Fitting a helical minibinder to a Bacillaceae DNA-binding protein

This site mixes lysine and arginine with exposed leucine and methionine, so a binder must cover hydrophobic surface without stranding nearby charges away from water. The target is a DNA-binding protein from Bacillaceae, possibly one domain of it.

Target sequence: MEYEEFQNRINEFKQLEMTIPRYYEYIDDDIELTPNDIASIFQKDVKRVRCWFNPGLKHGALPSIDPTRHRCTGRQLKEWLFKRDLRSLMKDKKFMELR

Starting binder: MSKKERKRRKFSIKELRKIKKKLKKIIKEIEAGESLEKIMKKLEKISDYQPVASLLEDLHFLSQYMESEEGRKELLQDVKEIIEVMIEVIEEEI

Here is the predicted structure of the unmutated complex.
């Protein structure tokens, strides 16, 4: 149910001709990713990526399959990133006018 | 149903000015510390204006994942900023 809503929202953005980050299509849903893998994909400092799993994050932590060795699925990562991407898109004037 | 199939209600200049007034009041209520839930209820009263309906849909989705008071306050700041953009859109139409 939650995944279906994520997919519906991504399709909506494509229909609005918004630029969609390629990682929604590039990252396989079932792949398991470590902080190092994520840092490599996004060209980010791995220390910063590890903070995404912090339980105290204001907007919700990136879920982990393993509580002691942070890992997530590609689906979990994309869903987590979508909440951040959506907040940015909601402020876009063109996005607002086209919806 | 696609976004184009959603019926876009046309608003007169007078109606848009009333919507703008209500949106400015909601900004003041956010600044005064009203809760996300109360702000969403106030937005529902003007959800016949499509940008507000879209905002509410996104807020219902995002609010399910706000587990901290700090997160909910940051989302309210986002709402304030979004409403400010809405007002800009309205001002261009009147």
């Amino acid at each position: 149910m939650e995944y279906e809503e994520f997919q519906n929202r991504i399709n909506e953005f494509k229909q609005l001709e918004m630029t969609i980050p390629r990682y929604y299509e590039y990252i396989d849903d079932d792949i398991e990713l470590t902080p190092n893998d994520i840092a490599s994909i996004f060209q980010k400092d791995v220390k910063r990526v590890r903070c995404w799993f912090n339980p105290g994050l204001k907007h919700g932590a990136l879920p982990s399959i393993d509580p002691t060795r942070h890992r997530c699925t590609g689906r979990q990562l994309k869903e987590w990133l979508f909440k951040r991407d959506l907040r940015s898109l909601m402020k876009d004037k063109k996005f607002m006018e086209l919806r | 149903m696609s976004k184009k199939e959603r019926k876009r209600r046309k608003f007169s200049i007078k109606e848009l000015r009333k919507i703008k007034k209500k949106l400015k009041k909601i900004i003041k209520e956010i600044e005064a510390g009203e809760s996300l839930e109360k702000i969403m209820k106030k937005l529902e009263k003007i959800s016949d204006y499509q940008p507000v309906a879209s905002l509410l849909e996104d807020l219902h989705f995002l609010s399910q994942y706000m587990e901290s008071e700090e997160g909910r306050k940051e989302l309210l700041q986002d709402v304030k900023e979004i409403i400010e953009v809405m007002i800009e859109v309205i001002e261009e139409e009147i």

The 94-residue binder meets the site mainly through helices 3 and 4. However plausible they look, all structures and outcomes here are computed rather than measured. Each trial modifies the baseline, the best design so far, and its substitutions are kept only if predicted binding improves.

Trial 1. For p.Lys4Arg/p.Gln64Glu, the predicted consequence is improved binding. Gln64 on helix 3 has no steady partner, whereas Glu64 forms a salt bridge with target Lys83 and rests against target His59 and Gly60. Loop position 4 makes no lasting contact either way, so the new charge pair is the likelier cause, though untested alone. Both substitutions enter the baseline.

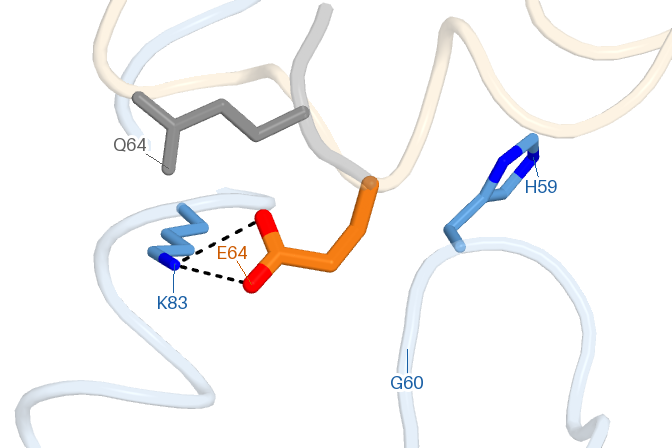
Binder p.Gln64Glu with target His59, Gly60 and Lys83, showing the old side chain gray, the new one orange and target residues blue. These views use one predicted model apiece and draw its polar contacts as dashes; some don't hold up in repeat predictions, and the text doesn't count them.

Trial 2. With p.Met86Ile/p.Val89Ile, predicted binding goes down. On helix 4, Ile89 reaches beyond target Lys93 to Met96 and Glu97, but Ile86 only grazes target Met96, which methionine packs against. The shorter, branched residue at 86 may cost more than position 89 gains.

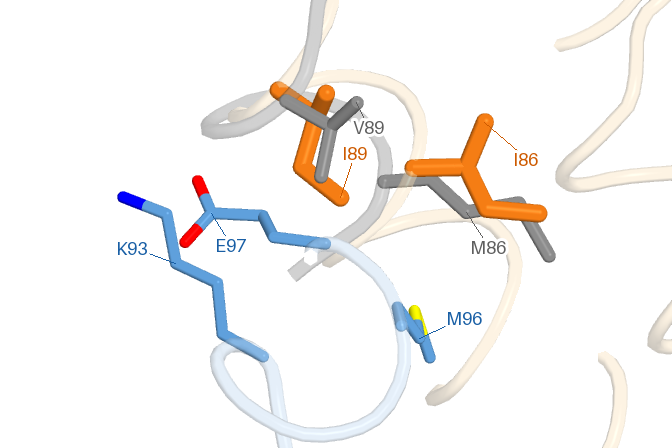
Binder p.Met86Ile/p.Val89Ile with target Lys93, Met96 and Glu97.

Trial 3. The p.Leu76Ala/p.Met86Ile variant is expected to associate far less readily than the baseline. Ile86 keeps its contact with target Met96 here, and position 76 has no steady partner before or after. These contacts do not explain the drop; alanine may weaken the binder's own packing.

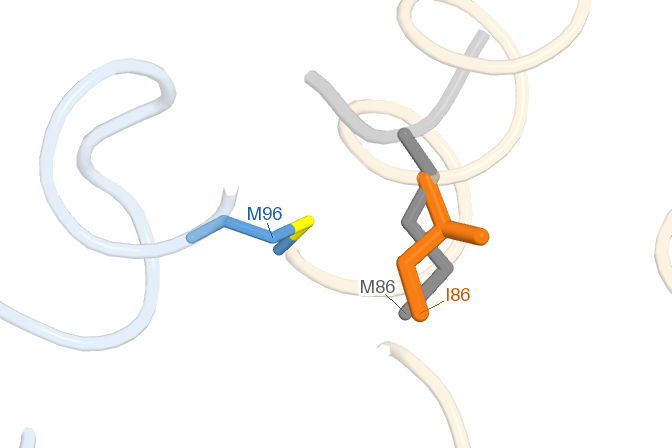
Binder p.Met86Ile beside target Met96.

Trial 4. After p.Phe61Val/p.Met86Ile, computed affinity is much lower. Phe61 on helix 3 only brushes target Met1, Glu2 and Lys83. The variant docks differently, with Val61 against target Arg9 and Ile86 against target Leu98 instead of Met96. Neither substitution can be blamed alone for the rearrangement.

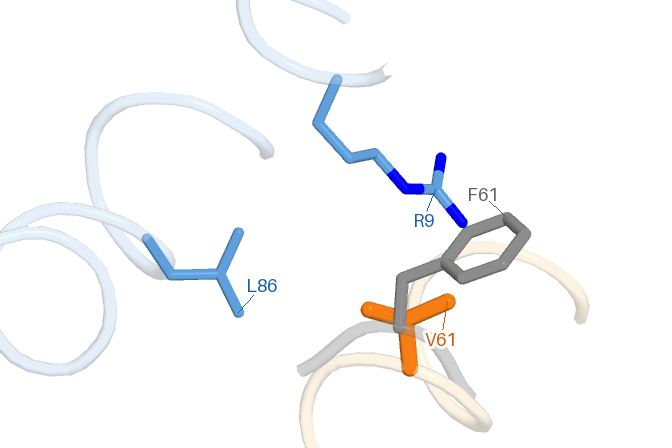
Binder p.Phe61Val with target Arg9 and Leu86.

Trial 5. Modelled binding after p.Phe61Val/p.Val89Ile is better than that of the baseline. Val61 trades the ring's glancing contacts for packing against target Glu2 and Leu86, and binder Leu62 gains target Met90. Ile89 adds target Met96 and Glu97 to Lys93, so the fit seems closer on both helices. Each substitution fares poorly alongside p.Met86Ile, which suggests that Met86 matters. Val61 and Ile89 join the baseline.

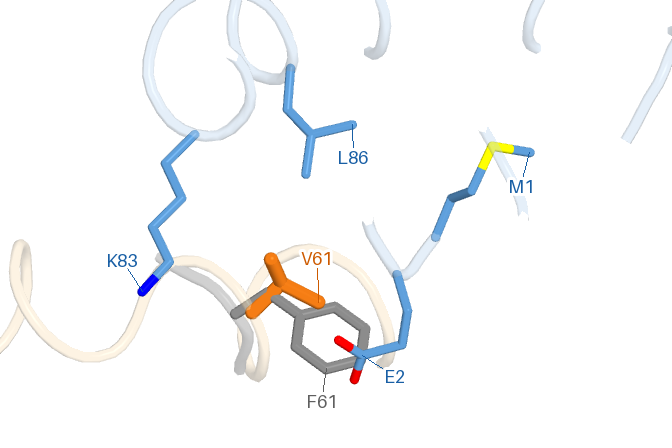
Binder p.Phe61Val with target Met1, Glu2, Lys83 and Leu86.

Trial 6. The prediction for p.Glu64Leu/p.Glu92Ile is severely impaired binding. In the baseline, Glu64 pairs with target Lys83 and Glu92 with target Lys93. The variant cannot be placed reliably. Losing these salt bridges probably outweighs any relief of repulsion between binder Glu92 and target Glu97.

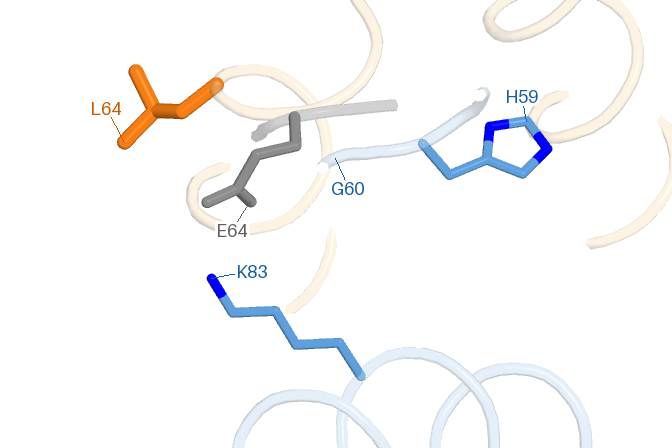
Binder p.Glu64Leu overlaid on the baseline pose, with target His59, Gly60 and Lys83.

Trial 7. For p.Asp58Glu/p.Leu62Gln, predicted binding worsens sharply. Asp58 on helix 3 bonds to the backbone of target Met1 and pairs with target Arg99, while Leu62 covers target Lys83, Leu86 and Met90. No trustworthy arrangement emerges. A longer acid may overshoot its partners, and glutamine likely suits the hydrophobic patch poorly.

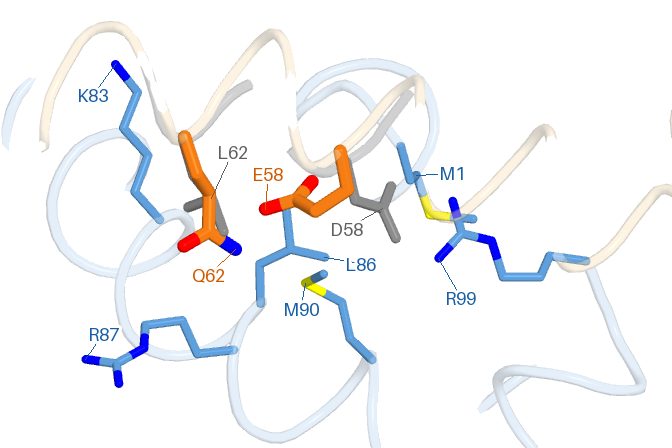
Binder p.Asp58Glu/p.Leu62Gln overlaid on the baseline pose, near target Met1, Leu86, Met90 and Arg99.

Trial 8. With p.Met1Leu/p.Glu57Arg, computed binding falls steeply. Binder Met1 has no steady contact, and Glu57 only skims target Met1 and Arg99. The variant's placement is uncertain, but arginine at 57 could repel target Arg99.

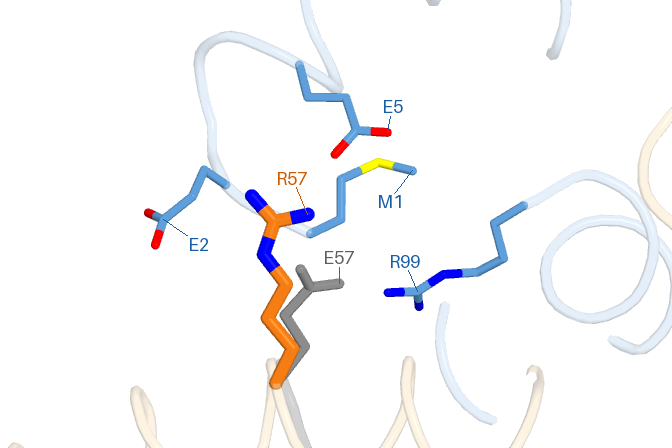
Binder p.Glu57Arg overlaid on the baseline pose, with target Met1, Glu2, Glu5 and Arg99.

Trial 9. The p.Arg4Thr/p.Asp78Glu variant is predicted to associate much less readily. In this baseline Arg4 lies against target Arg99, and Asp78 on helix 4 bridges target Arg87 and Lys91. The variant has no dependable pose. Glutamate keeps the charge, so its extra length or the loss of Arg4 may be responsible.

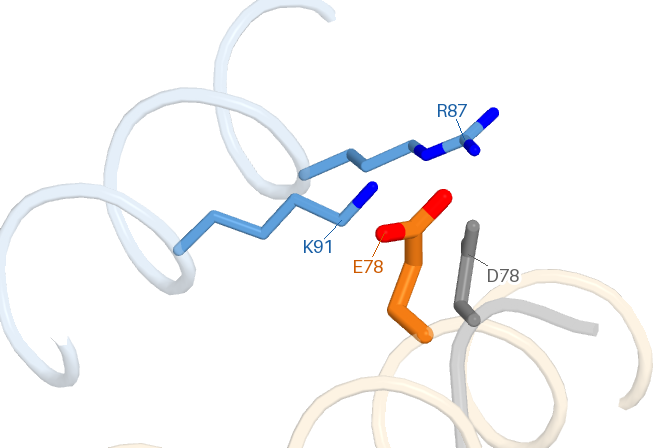
Binder p.Asp78Glu with target Arg87 and Lys91.

Trial 10. After p.Arg4Lys/p.Leu55Ile, expected affinity is far lower. Lys4 loses arginine's contact with target Arg99, but also its unfavorable proximity to target Arg9. Ile55 sits more firmly on target Met90 than leucine does, while binder Val61 leaves target Glu2. These mixed changes hardly explain so large a loss.

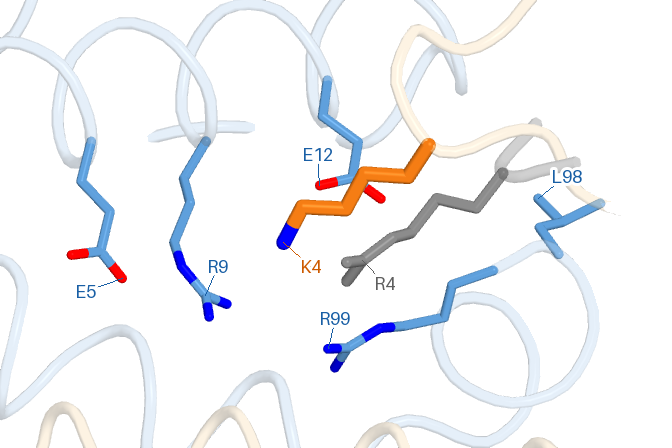
Binder p.Arg4Lys with target Glu5, Arg9, Glu12, Leu98 and Arg99.

Trial 11. Predicted binding after p.Tyr65Phe/p.Ile89Val is much worse than the baseline's. Lacking the hydroxyl, Phe65 keeps target His59 but exchanges Arg87 for Lys83, and binder Glu64 loses its salt bridge. Val89 withdraws from target Met96 and Glu97. Either helix could account for the decline.

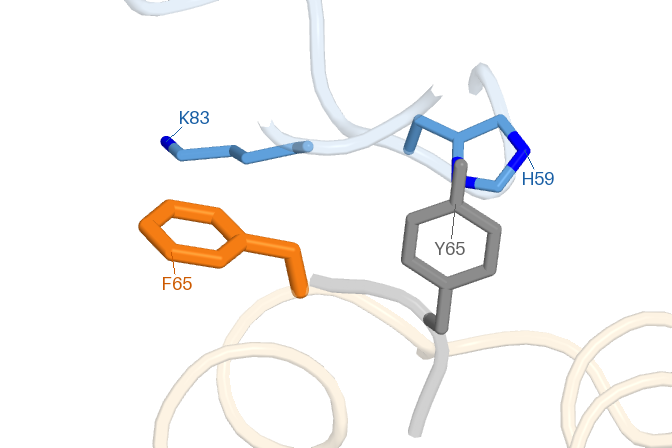
Binder p.Tyr65Phe with target His59 and Lys83.

Trial 12. Modelling p.Tyr65Arg/p.Ile89Leu gives greatly impaired binding. Tyr65 lies against target His59 and Arg87, where another positive charge is probably unwelcome. Leucine, branching differently, may miss isoleucine's fit against target Lys93, Met96 and Glu97. The new pose is too uncertain to check either idea.

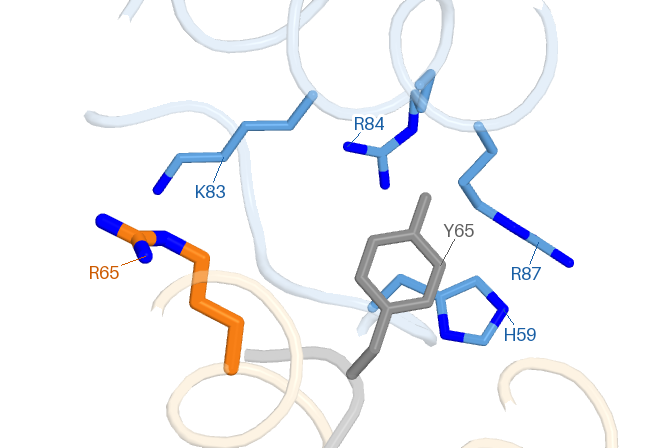
Binder p.Tyr65Arg overlaid on the baseline pose, with target His59, Lys83, Arg84 and Arg87.

Trial 13. For p.Leu59Glu/p.Glu74Lys, the computed consequence is much weaker binding. Glu74 on helix 4 pairs with target Lys58 and Arg87 and hydrogen-bonds to target His59. Lys74 faces those same basic residues in an altered pose, making repulsion a plausible cause. Binder Glu59 also loses leucine's faint contact with target Met90.

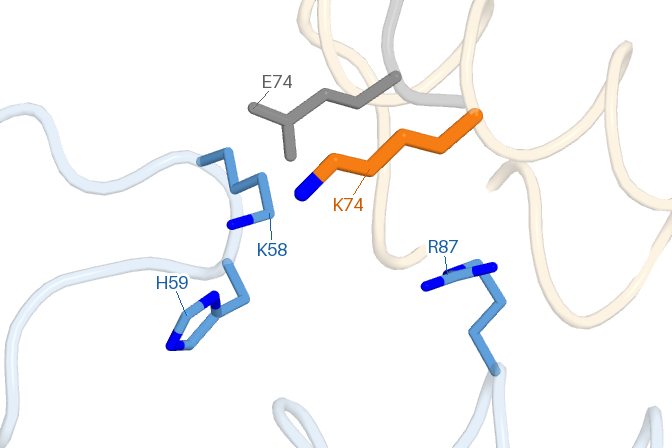
Binder p.Glu74Lys with target Lys58, His59 and Arg87.

Trial 14. With p.Glu81Arg/p.Ile89Phe, predicted binding drops heavily. Arginine reverses the charge that pairs Glu81 with target Lys91, and phenylalanine may be too bulky where Ile89 meets target Lys93, Met96 and Glu97. No convincing complex forms to distinguish these effects.

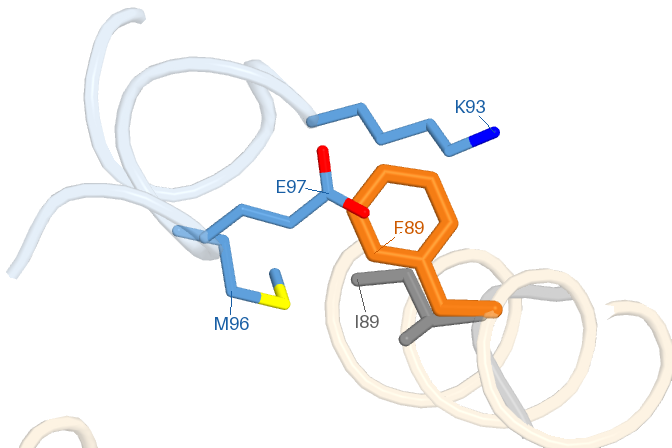
Binder p.Ile89Phe overlaid on the baseline pose, with target Lys93, Met96 and Glu97.

Trial 15. The p.Ile82Leu/p.Val85Met variant is modelled as associating far less readily. Along helix 4, Ile82 contacts target Met90 and Lys91, and Val85 contacts target Lys93 and Met96. Both replacements are hydrophobic, yet docking becomes uncertain, suggesting that shape matters in this stretch.

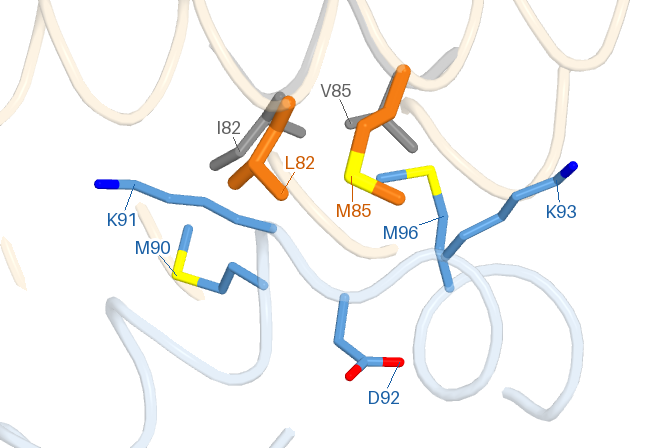
Binder p.Ile82Leu/p.Val85Met overlaid on the baseline pose, near target Met90, Lys91, Lys93 and Met96.

Trial 16. After p.Ser54Gly/p.Leu62Ile, predicted affinity is much lower. Gly54 turns serine's marginal contact with target Arg99 into a backbone hydrogen bond. Ile62 keeps target Leu86 and Met90 but trades Lys83 for Arg87, and binder Glu64 loses its salt bridge. Glycine's flexibility or isoleucine's branching may unsettle helix 3.

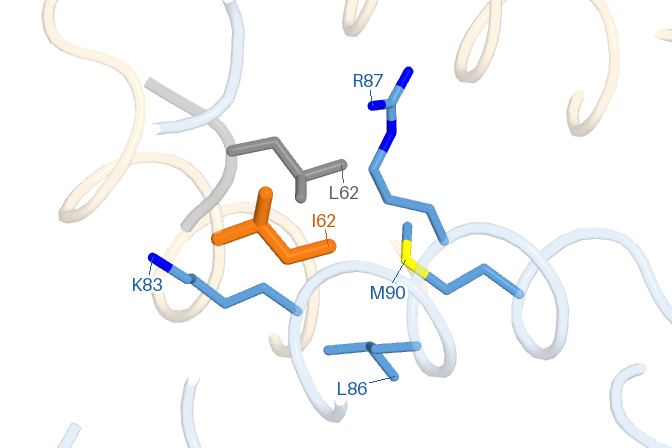
Binder p.Leu62Ile with target Lys83, Leu86, Arg87 and Met90.

Trial 17. Computed binding after p.Met1Tyr/p.Arg6Glu is far worse than the baseline's. Neither loop position steadily touches the target before or after, so direct contacts offer no explanation. Elsewhere, binder Arg4 leaves target Arg99, and binder Glu74 loses its hydrogen bond to target His59.

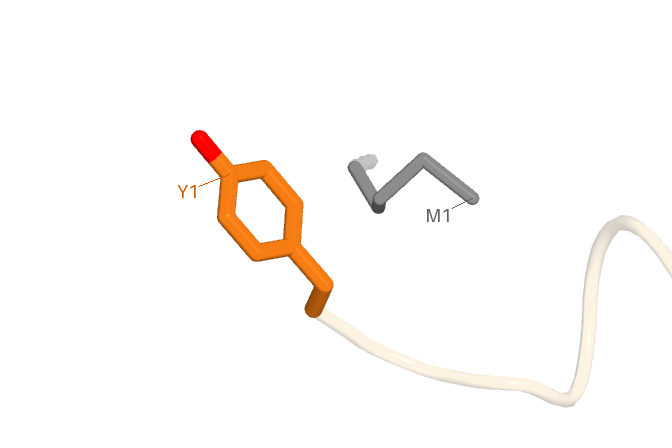
Binder p.Met1Tyr, with no target residue close enough to draw.

Trial 18. The prediction for p.Lys3Glu/p.Met86Glu is strongly impaired binding. Loop residue Lys3 has no steady partner, while Met86 rests on target Met96. The variant's position is unresolved, but burying a carboxylate against methionine would probably be costly.

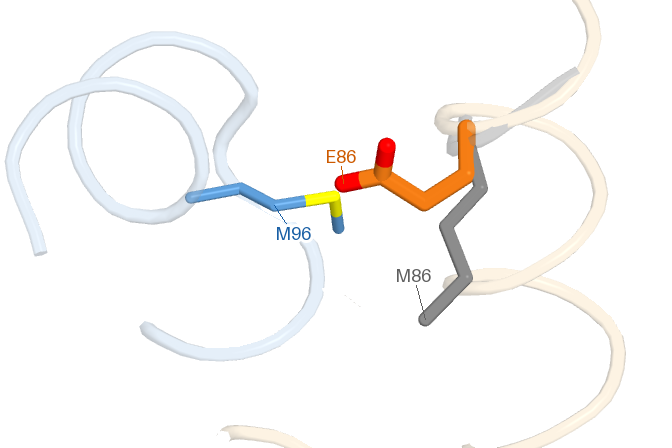
Binder p.Met86Glu overlaid on the baseline pose, beside target Met96.

Trial 19. For p.Glu74Gln/p.Glu81Tyr, expected binding worsens greatly. Neutral residues cannot reproduce the salt bridges from Glu74 to target Lys58 and Arg87, or from Glu81 to target Lys91. No reliable pose results, consistent with a need for negative charge along helix 4.

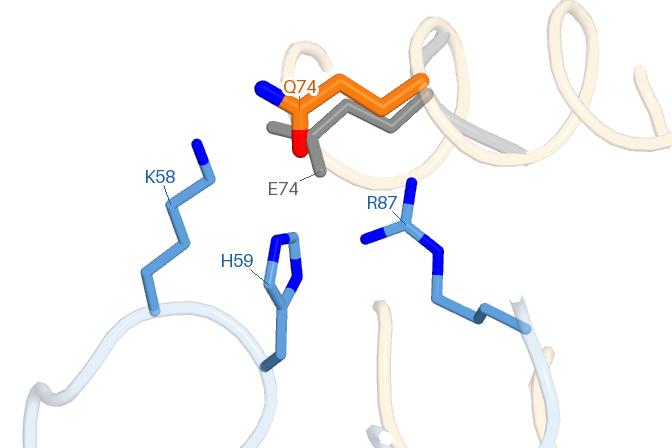
Binder p.Glu74Gln overlaid on the baseline pose, with target Lys58, His59 and Arg87.

The best design comes from trial 5 and carries p.Lys4Arg/p.Phe61Val/p.Gln64Glu/p.Val89Ile. It is predicted to bind far better than the start, with a confidently modelled interface.

Final sequence: MSKRERKRRKFSIKELRKIKKKLKKIIKEIEAGESLEKIMKKLEKISDYQPVASLLEDLHVLSEYMESEEGRKELLQDVKEIIEVMIEIIEEEI

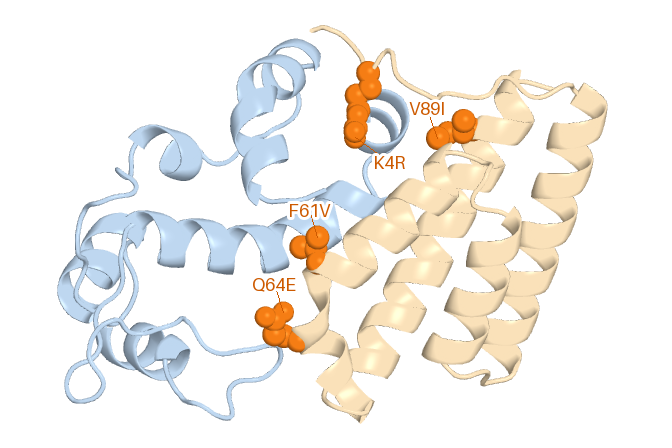
The final complex, with the target pale blue, the binder pale orange and side chains that differ from the start as orange spheres.

The predictions favor a closely fitted hydrophobic center bordered by acids, although paired substitutions leave individual contributions uncertain. On the binder, Val61, Leu62 and Ile82 cover the patch around target Leu86 and Met90, while Val85, Met86 and Ile89 gather around target Met96. The favored side chains here are compact and aliphatic, with a flexible methionine at 86.

Around them, the predictions favor aspartate at binder positions 58 and 78, facing target Arg99, Arg87 and Lys91, and glutamate at 64, 74, 81 and 92, facing target Lys83, Lys58, Lys91 and Lys93 respectively. They also favor keeping binder Tyr65 beside target His59, and the arginines of the binder's N-terminal loop. They argue against neutralizing or reversing the acids, putting polar groups in the center, or assuming that a similar side chain of different length or branching will fit.